The target is a DUF1128 family protein from Paenibacillus.

Target sequence: MDLTKPSQENVEYMIEGIKTKLKMASAAAMQASAFSVNNYEDILDVYEVTMGSDRLSISQVEALVSELGRLRQK

Starting minibinder: SEKEEAKEIWKALMKYEVYYLKEGNDELAFEYLKILTALEMIMEERFGEEVLDELYEMAKEIIEFIDELFEELENQ

Predicted complex (target, then binder):
């Protein structure tokens, strides 16, 4: 997957990867299709931080969830 | 039991998250998601990772329930 090229397919790939890495049943209702290529660079930043960490603390997960909430678009 | 009590609390909070996601209130939905993620991390530590499988099944049921609720309201 070439994430240097913005696309909705890549956005949804990244969101699903974040959901899998966090291993949270509560994220099951969060639809990757609700995120937009308009926020691509910010979504990529979140993805890279999430996937680059071996273990996330509760406060780190809180920060990531808050950022995802800001980035979700209609 | 402590495990079953925690699952009931999680279930209640998850219903609010799913409801507000469906309603379009992202700000409030993600506040519930933050609470739920903290609770899941605590539950995994105390009850073992098997509890996460149980929560995933509960999440599917809750999502279906809320989807059906919104469909009924739209068909009023």
């Amino acid at each position: 997957m070439d994430l240097t090229k913005p696309s909705q397919e890549n956005v949804e790939y990244m969101i699903e990867g974040i959901k899998t890495k966090l291993k949270m049943a509560s994220a099951a209702a969060m639809q990757a299709s609700a995120f937009s290529v308009n926020n691509y660079e910010d979504i990529l930043d979140v993805y890279e931080v999430t996937m680059g960490s071996d273990r996330l603390s509760i406060s780190q997960v809180e920060a990531l969830v808050s950022e995802l909430g800001r980035l979700r678009q209609k | 039991s402590e495990k079953e009590e925690a699952k009931e609390i999680w279930k209640a909070l998850m219903k609010y998250e799913v409801y507000y996601l469906k309603e379009g209130n992202d700000e409030l939905a993600f506040e519930y998601l933050k609470i739920l993620t903290a609770l899941e991390m605590i539950m995994e530590e105390r009850f073992g990772e098997e509890v996460l499988d149980e929560l995933y099944e509960m999440a599917k049921e809750i999502i279906e329930f809320i989807d059906e609720l919104f469909e009924e309201l739209e068909n009023q």

All structures and binding effects here are computed, not measured, and may be mistaken.

## Step 1: positions 14 and 34

The binder changes M to H at position 14 (helix 1) and K to T at position 34 (helix 2). M14 rests on target S26, while K34 touches target E62 and V65 and hydrogen-bonds to S66. Predicted binding is about the same, so the starting design remains the reference, the best design so far. H14 adds a hydrogen bond to target S26 while T34 keeps only E62, so gains and losses may cancel.

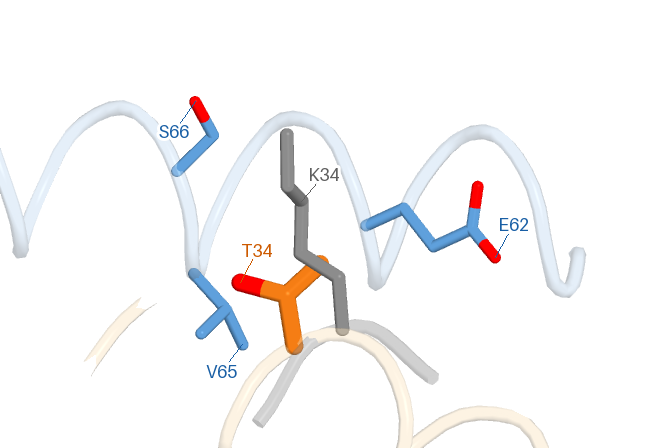
K to T at position 34, with the old side chain gray, the new one orange, and target E62, V65 and S66 blue. Throughout, dashed lines are the polar contacts of just the one model drawn; some don't hold up in repeat predictions, and the text doesn't count them.

## Step 2: positions 17, 38, 55 and 59

The mutations are E to D at position 17, A to G at 38, L to P at 55 and A to P at 59. Between them, the old residues only graze target A25, S26, A28, A29 and I58. This design is predicted to bind far worse. Its placement on the target is too uncertain to read contacts, but two prolines in helix 3 and a glycine in helix 2 could destabilize the fold.

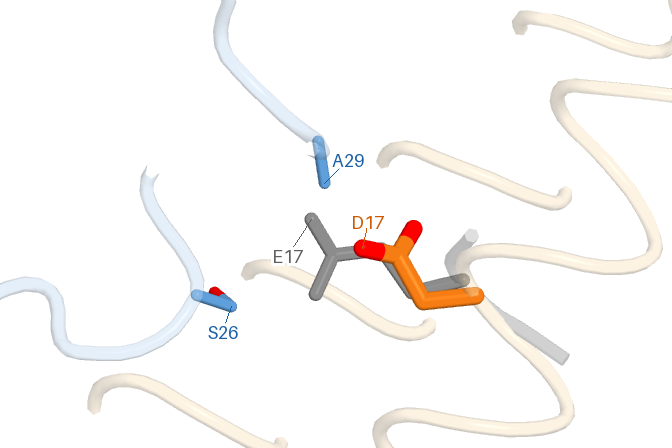
E to D at position 17, near target S26 and A29.

## Step 3: positions 18 and 41

This step changes V to A at position 18, which brushes target A29, and M to K at position 41, which lies against target I58 and V61. Expected binding hardly moves, and neither mutation is kept. K41 loses V61 but still meets I58, perhaps because lysine's hydrocarbon stem partly substitutes for methionine.

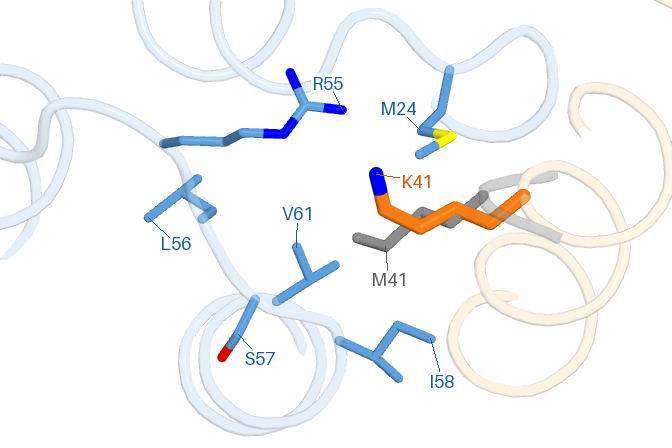
M to K at position 41, with target M24, I58 and V61.

## Step 4: position 56

Helix 3 changes Y to F at position 56, where tyrosine contacts target M24 and A25 and hydrogen-bonds to the M24 backbone. The result is expected to be a stronger binder and becomes the reference. F56 gives up the hydrogen bond but touches target K23 as well, and binder M41 gains target M24. Nonpolar packing seems to matter more here than the hydroxyl.

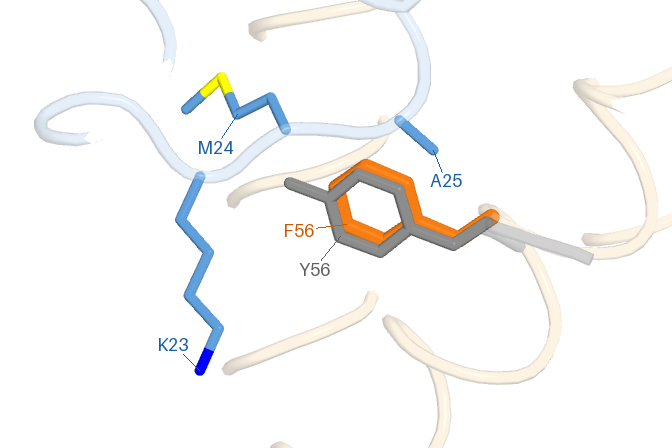
Y to F at position 56, beside target K23, M24 and A25.

## Step 5: position 14

The only mutation is M to H at position 14, which contacts target S26. The prediction is for worse binding, so the reference stands. H14 still touches S26, and binder E17 gains hydrogen bonds to the backbone of target A28 and A29. Binder L33, K34 and T37 lose some packing, however, which may outweigh that gain.

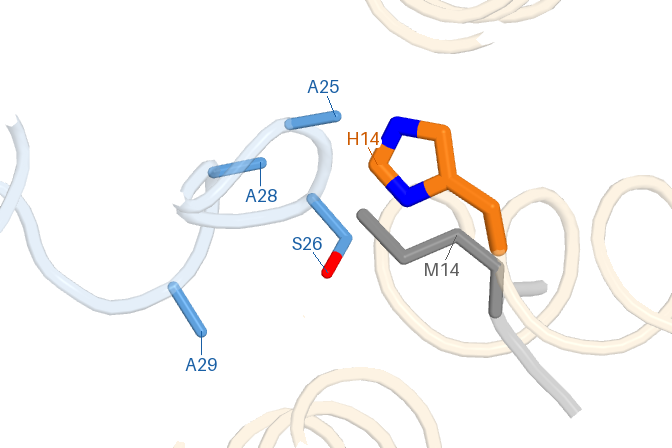
M to H at position 14, with target A25, S26, A28 and A29.

## Step 6: position 52

Next comes L to F at position 52, a helix 3 site without consistent target contact. A much weaker binder is expected, and the mutation is dropped. F52 reaches target K23, while binder F56 loses K23 and binder M41 loses target M24. The added ring may displace the packing gained in step 4.

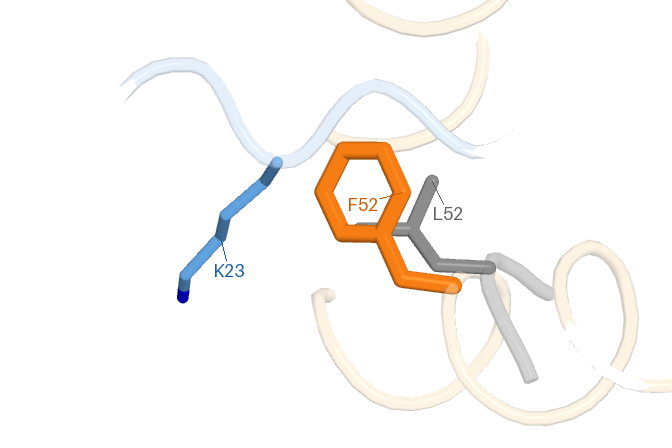
L to F at position 52, near target K23.

## Step 7: positions 14 and 30

M to H at position 14 is paired with F to W at position 30, in helix 2. M14 touches target S26, and F30 sits among target M30, V65, L68, G69 and R72. The pair is predicted to bind better, giving a new reference.

W30 keeps those neighbors, adds target A29 and hydrogen-bonds to the backbone of target V65, which a phenylalanine side chain cannot do. Binder E17 bonds to the backbone of target A28 and A29, though binder D26 loses its salt bridge to target R72. Since H14 alone was unfavorable, tryptophan probably drives the gain.

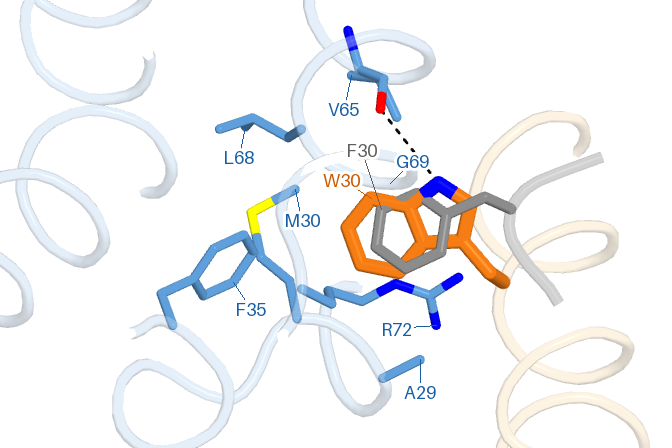
F to W at position 30, among target A29, M30, F35, V65, L68, G69 and R72.

## Step 8: position 52

The mutation is L to I at position 52, where the leucine now lies against target K23. Predicted binding is essentially unchanged, and the reference keeps leucine. I52 only skims K23, suggesting that this contact contributes little.

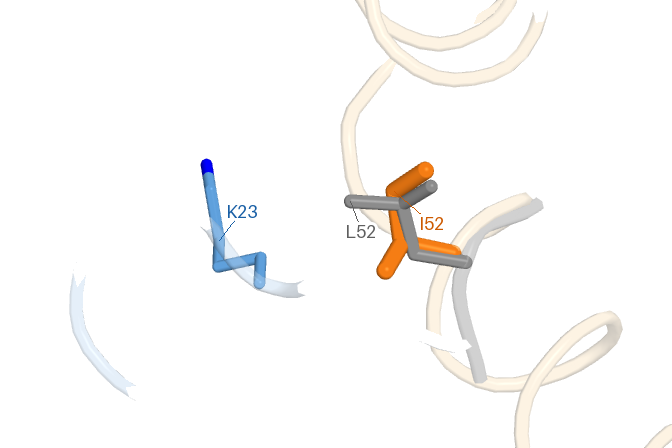
L to I at position 52, near target K23.

## Step 9: positions 14, 27, 29 and 30

The binder changes H to L at position 14, E to D at 27, A to E at 29 and W to F at 30. H14 touches target S26, E27 pairs with target R72, binder A29 grazes target A29, and W30 fills the site around target V65. Far worse binding is predicted, and the set is discarded. E29 takes over the R72 salt bridge, but F30 loses the backbone hydrogen bond and target A29 and M30. The smaller ring is a plausible cause, though not isolated here.

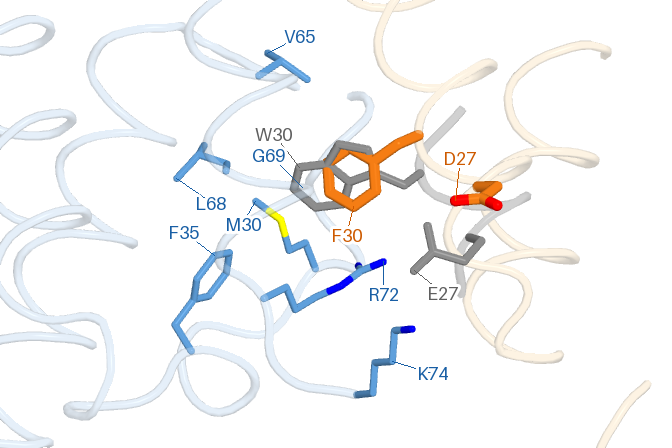
W to F at position 30 and E to D at position 27, with target M30, V65, R72 and K74.

## Step 10: position 30

This step changes W to L at position 30, whose ring spans target A29, M30, V65, L68, G69 and R72. The variant is expected to be a far weaker binder, so W30 stays. Of those residues, L30 reaches only G69, and the hydrogen bond is gone. Leucine is hydrophobic but apparently too small for this site.

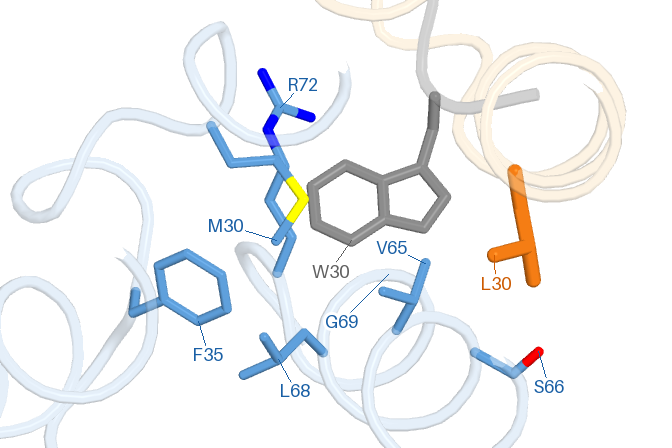
W to L at position 30, with target M30, V65, L68, G69 and R72.

## Step 11: positions 14, 30, 52 and 65

The mutations are H to M at position 14, W to F at 30, L to I at 52 and F to E at 65. The first three old residues contact target S26, the V65 site and K23, respectively, while binder F65 has no lasting target contact. This combination is predicted to bind much worse and is not kept. F30 loses target A29 and V65, and binder E17 loses its bonds to the target backbone. E65 stays off the interface but might disturb the binder's own packing.

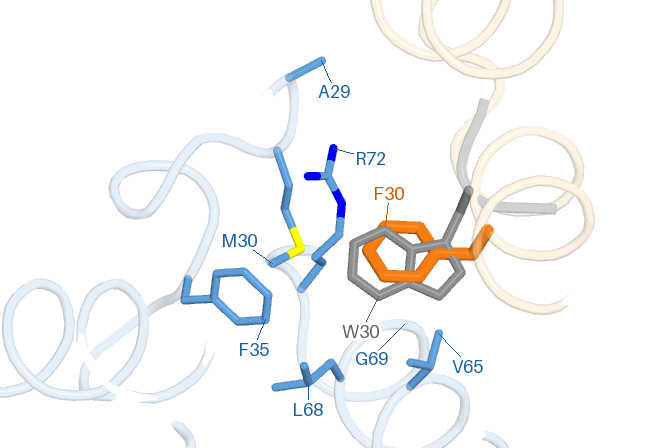
W to F at position 30, near target A29, M30, V65 and L68.

## Step 12: positions 9, 34, 52 and 67

The binder changes I to V at position 9, K to T at 34, L to I at 52 and D to E at 67. I9 and D67 lack consistent target contacts, K34 now only brushes target V65 and S66, and L52 meets target K23. A stronger binder is expected, and this becomes the reference. The new residues touch the target lightly at most, though binder W30 gains target F35. The contacts do not reveal which mutation helps.

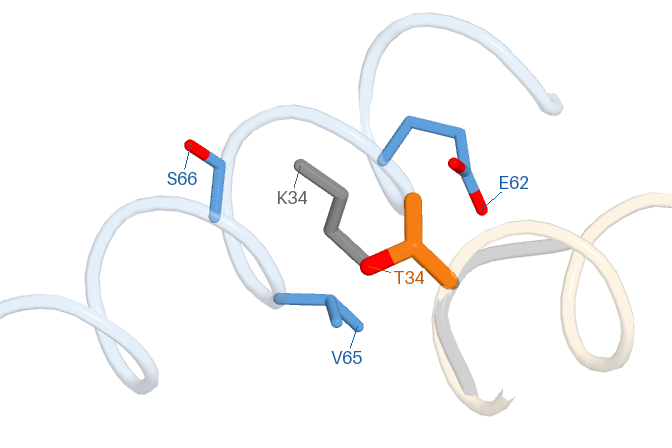
K to T at position 34, beside target E62, V65 and S66.

## Step 13: position 36

Helix 2 changes L to A at position 36, where leucine leans on target S26. The design is predicted to bind worse, so L36 stays. Alanine is probably too short to maintain that contact, and binder E27 also loses its salt bridges to target R72 and K74.

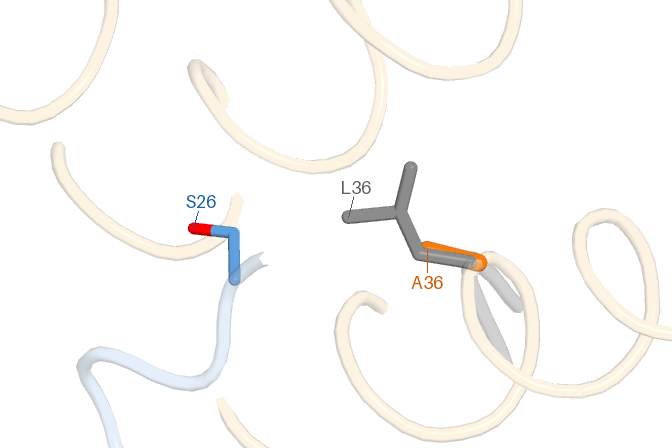
L to A at position 36, near target S26.

## Step 14: positions 26, 36, 55 and 56

The mutations are D to L at position 26, L to V at 36, L to Q at 55 and F to R at 56. D26 has a backbone hydrogen bond with target R72, L36 touches target S26, L55 grazes target A25, and F56 covers target K23, M24 and A25. Expected binding is far weaker, leaving the reference in place. V36 retains S26, but L26 only skims R72 and R56 only skims A25. Replacing the aromatic ring with a charged chain may account for part of the loss.

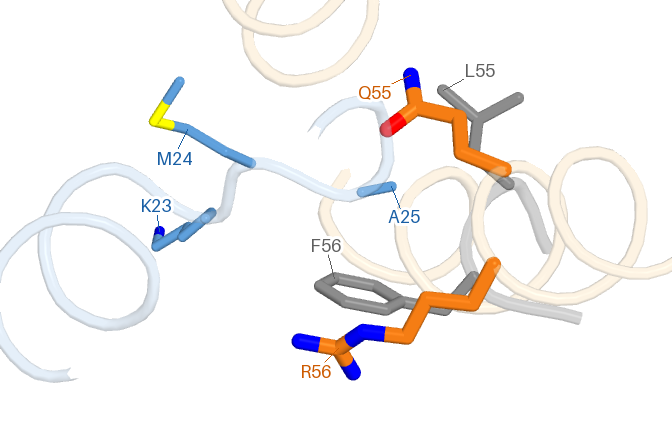
F to R at position 56 and L to Q at position 55, with target K23, M24 and A25.

## Step 15: positions 21 and 40

L to R at position 21 accompanies E to Q at position 40. L21 rests on target A28 and A29, while E40 hydrogen-bonds to the backbone of target A25 and S26 and to the S26 side chain. The pair is predicted to bind far worse and is dropped. R21 keeps only A29, and Q40 bonds to the backbone of target K23 and A25, leaving S26. A carboxylate probably suits this loop's hydrogen-bond donors better than an amide, although either mutation could be responsible.

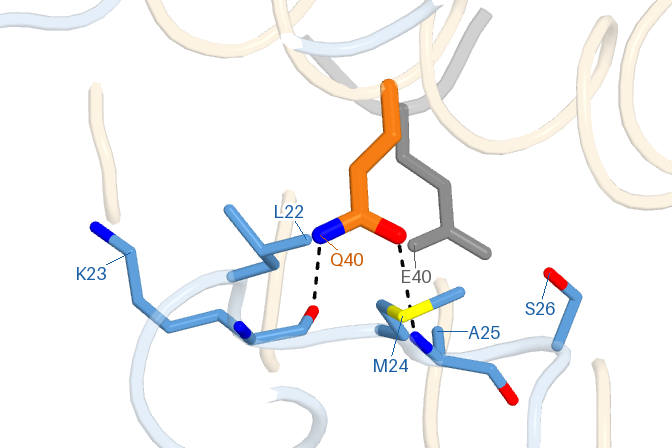
E to Q at position 40, beside target K23, M24, A25 and S26.

## Step 16: position 30

Here W to F at position 30 is made alone. W30 contacts target A29, M30, F35, V65, L68, G69 and R72 and bonds to the V65 backbone. The variant is expected to be a much weaker binder, so tryptophan remains. F30 loses F35 and the hydrogen bond, and binder E27 loses its salt bridges. Both the indole's size and its NH group likely matter.

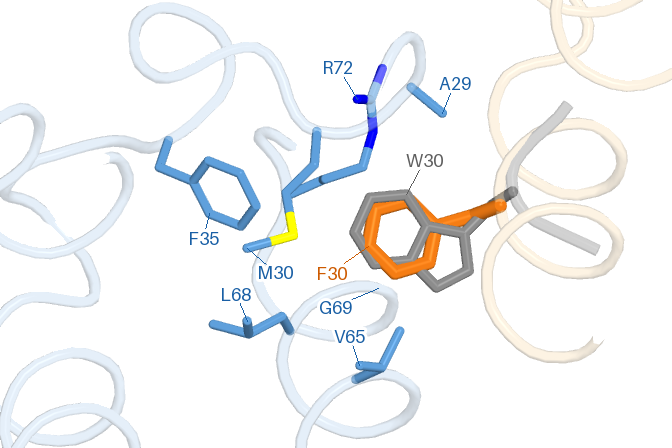
W to F at position 30, among target M30, F35, V65 and R72.

## The final design

The best design comes from step 12 and is predicted to bind far better than the start, with a confidently modelled interface. Its new residues are V9, H14, W30, T34, I52, F56 and E67.

Final sequence: SEKEEAKEVWKALHKYEVYYLKEGNDELAWEYLTILTALEMIMEERFGEEVIDELFEMAKEIIEFIEELFEELENQ

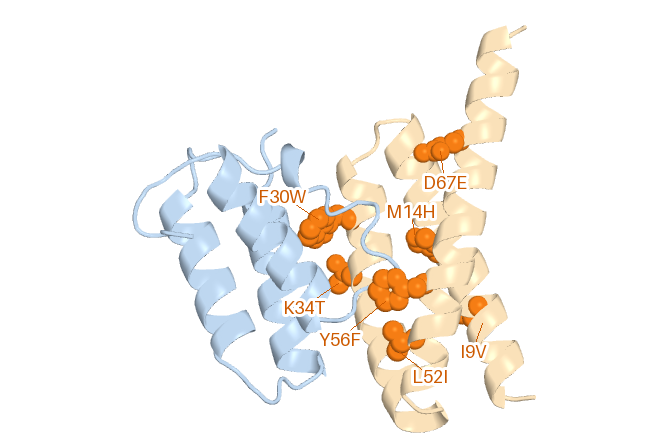
The final complex, with the target pale blue, the binder pale orange and side chains that differ from the start as orange spheres.

The predictions favor a binder that holds both the target's K23 to M30 loop and its helix around V65. The clearest preferences are tryptophan at position 30, for broad packing and a hydrogen bond to the target backbone, phenylalanine at 56 against target K23 to A25, and leucine over alanine at 36 against target S26. With less direct evidence, they support keeping binder E17 and E40 to accept hydrogen bonds from the loop, L21 to cover its alanines, and E27 to pair with target R72 and K74.

They disfavor smaller side chains at binder position 30 and phenylalanine at 52. Combined mutations also argue for caution with arginine at 21 or 56, glutamine at 40, and helix-breaking residues within the binder's helices.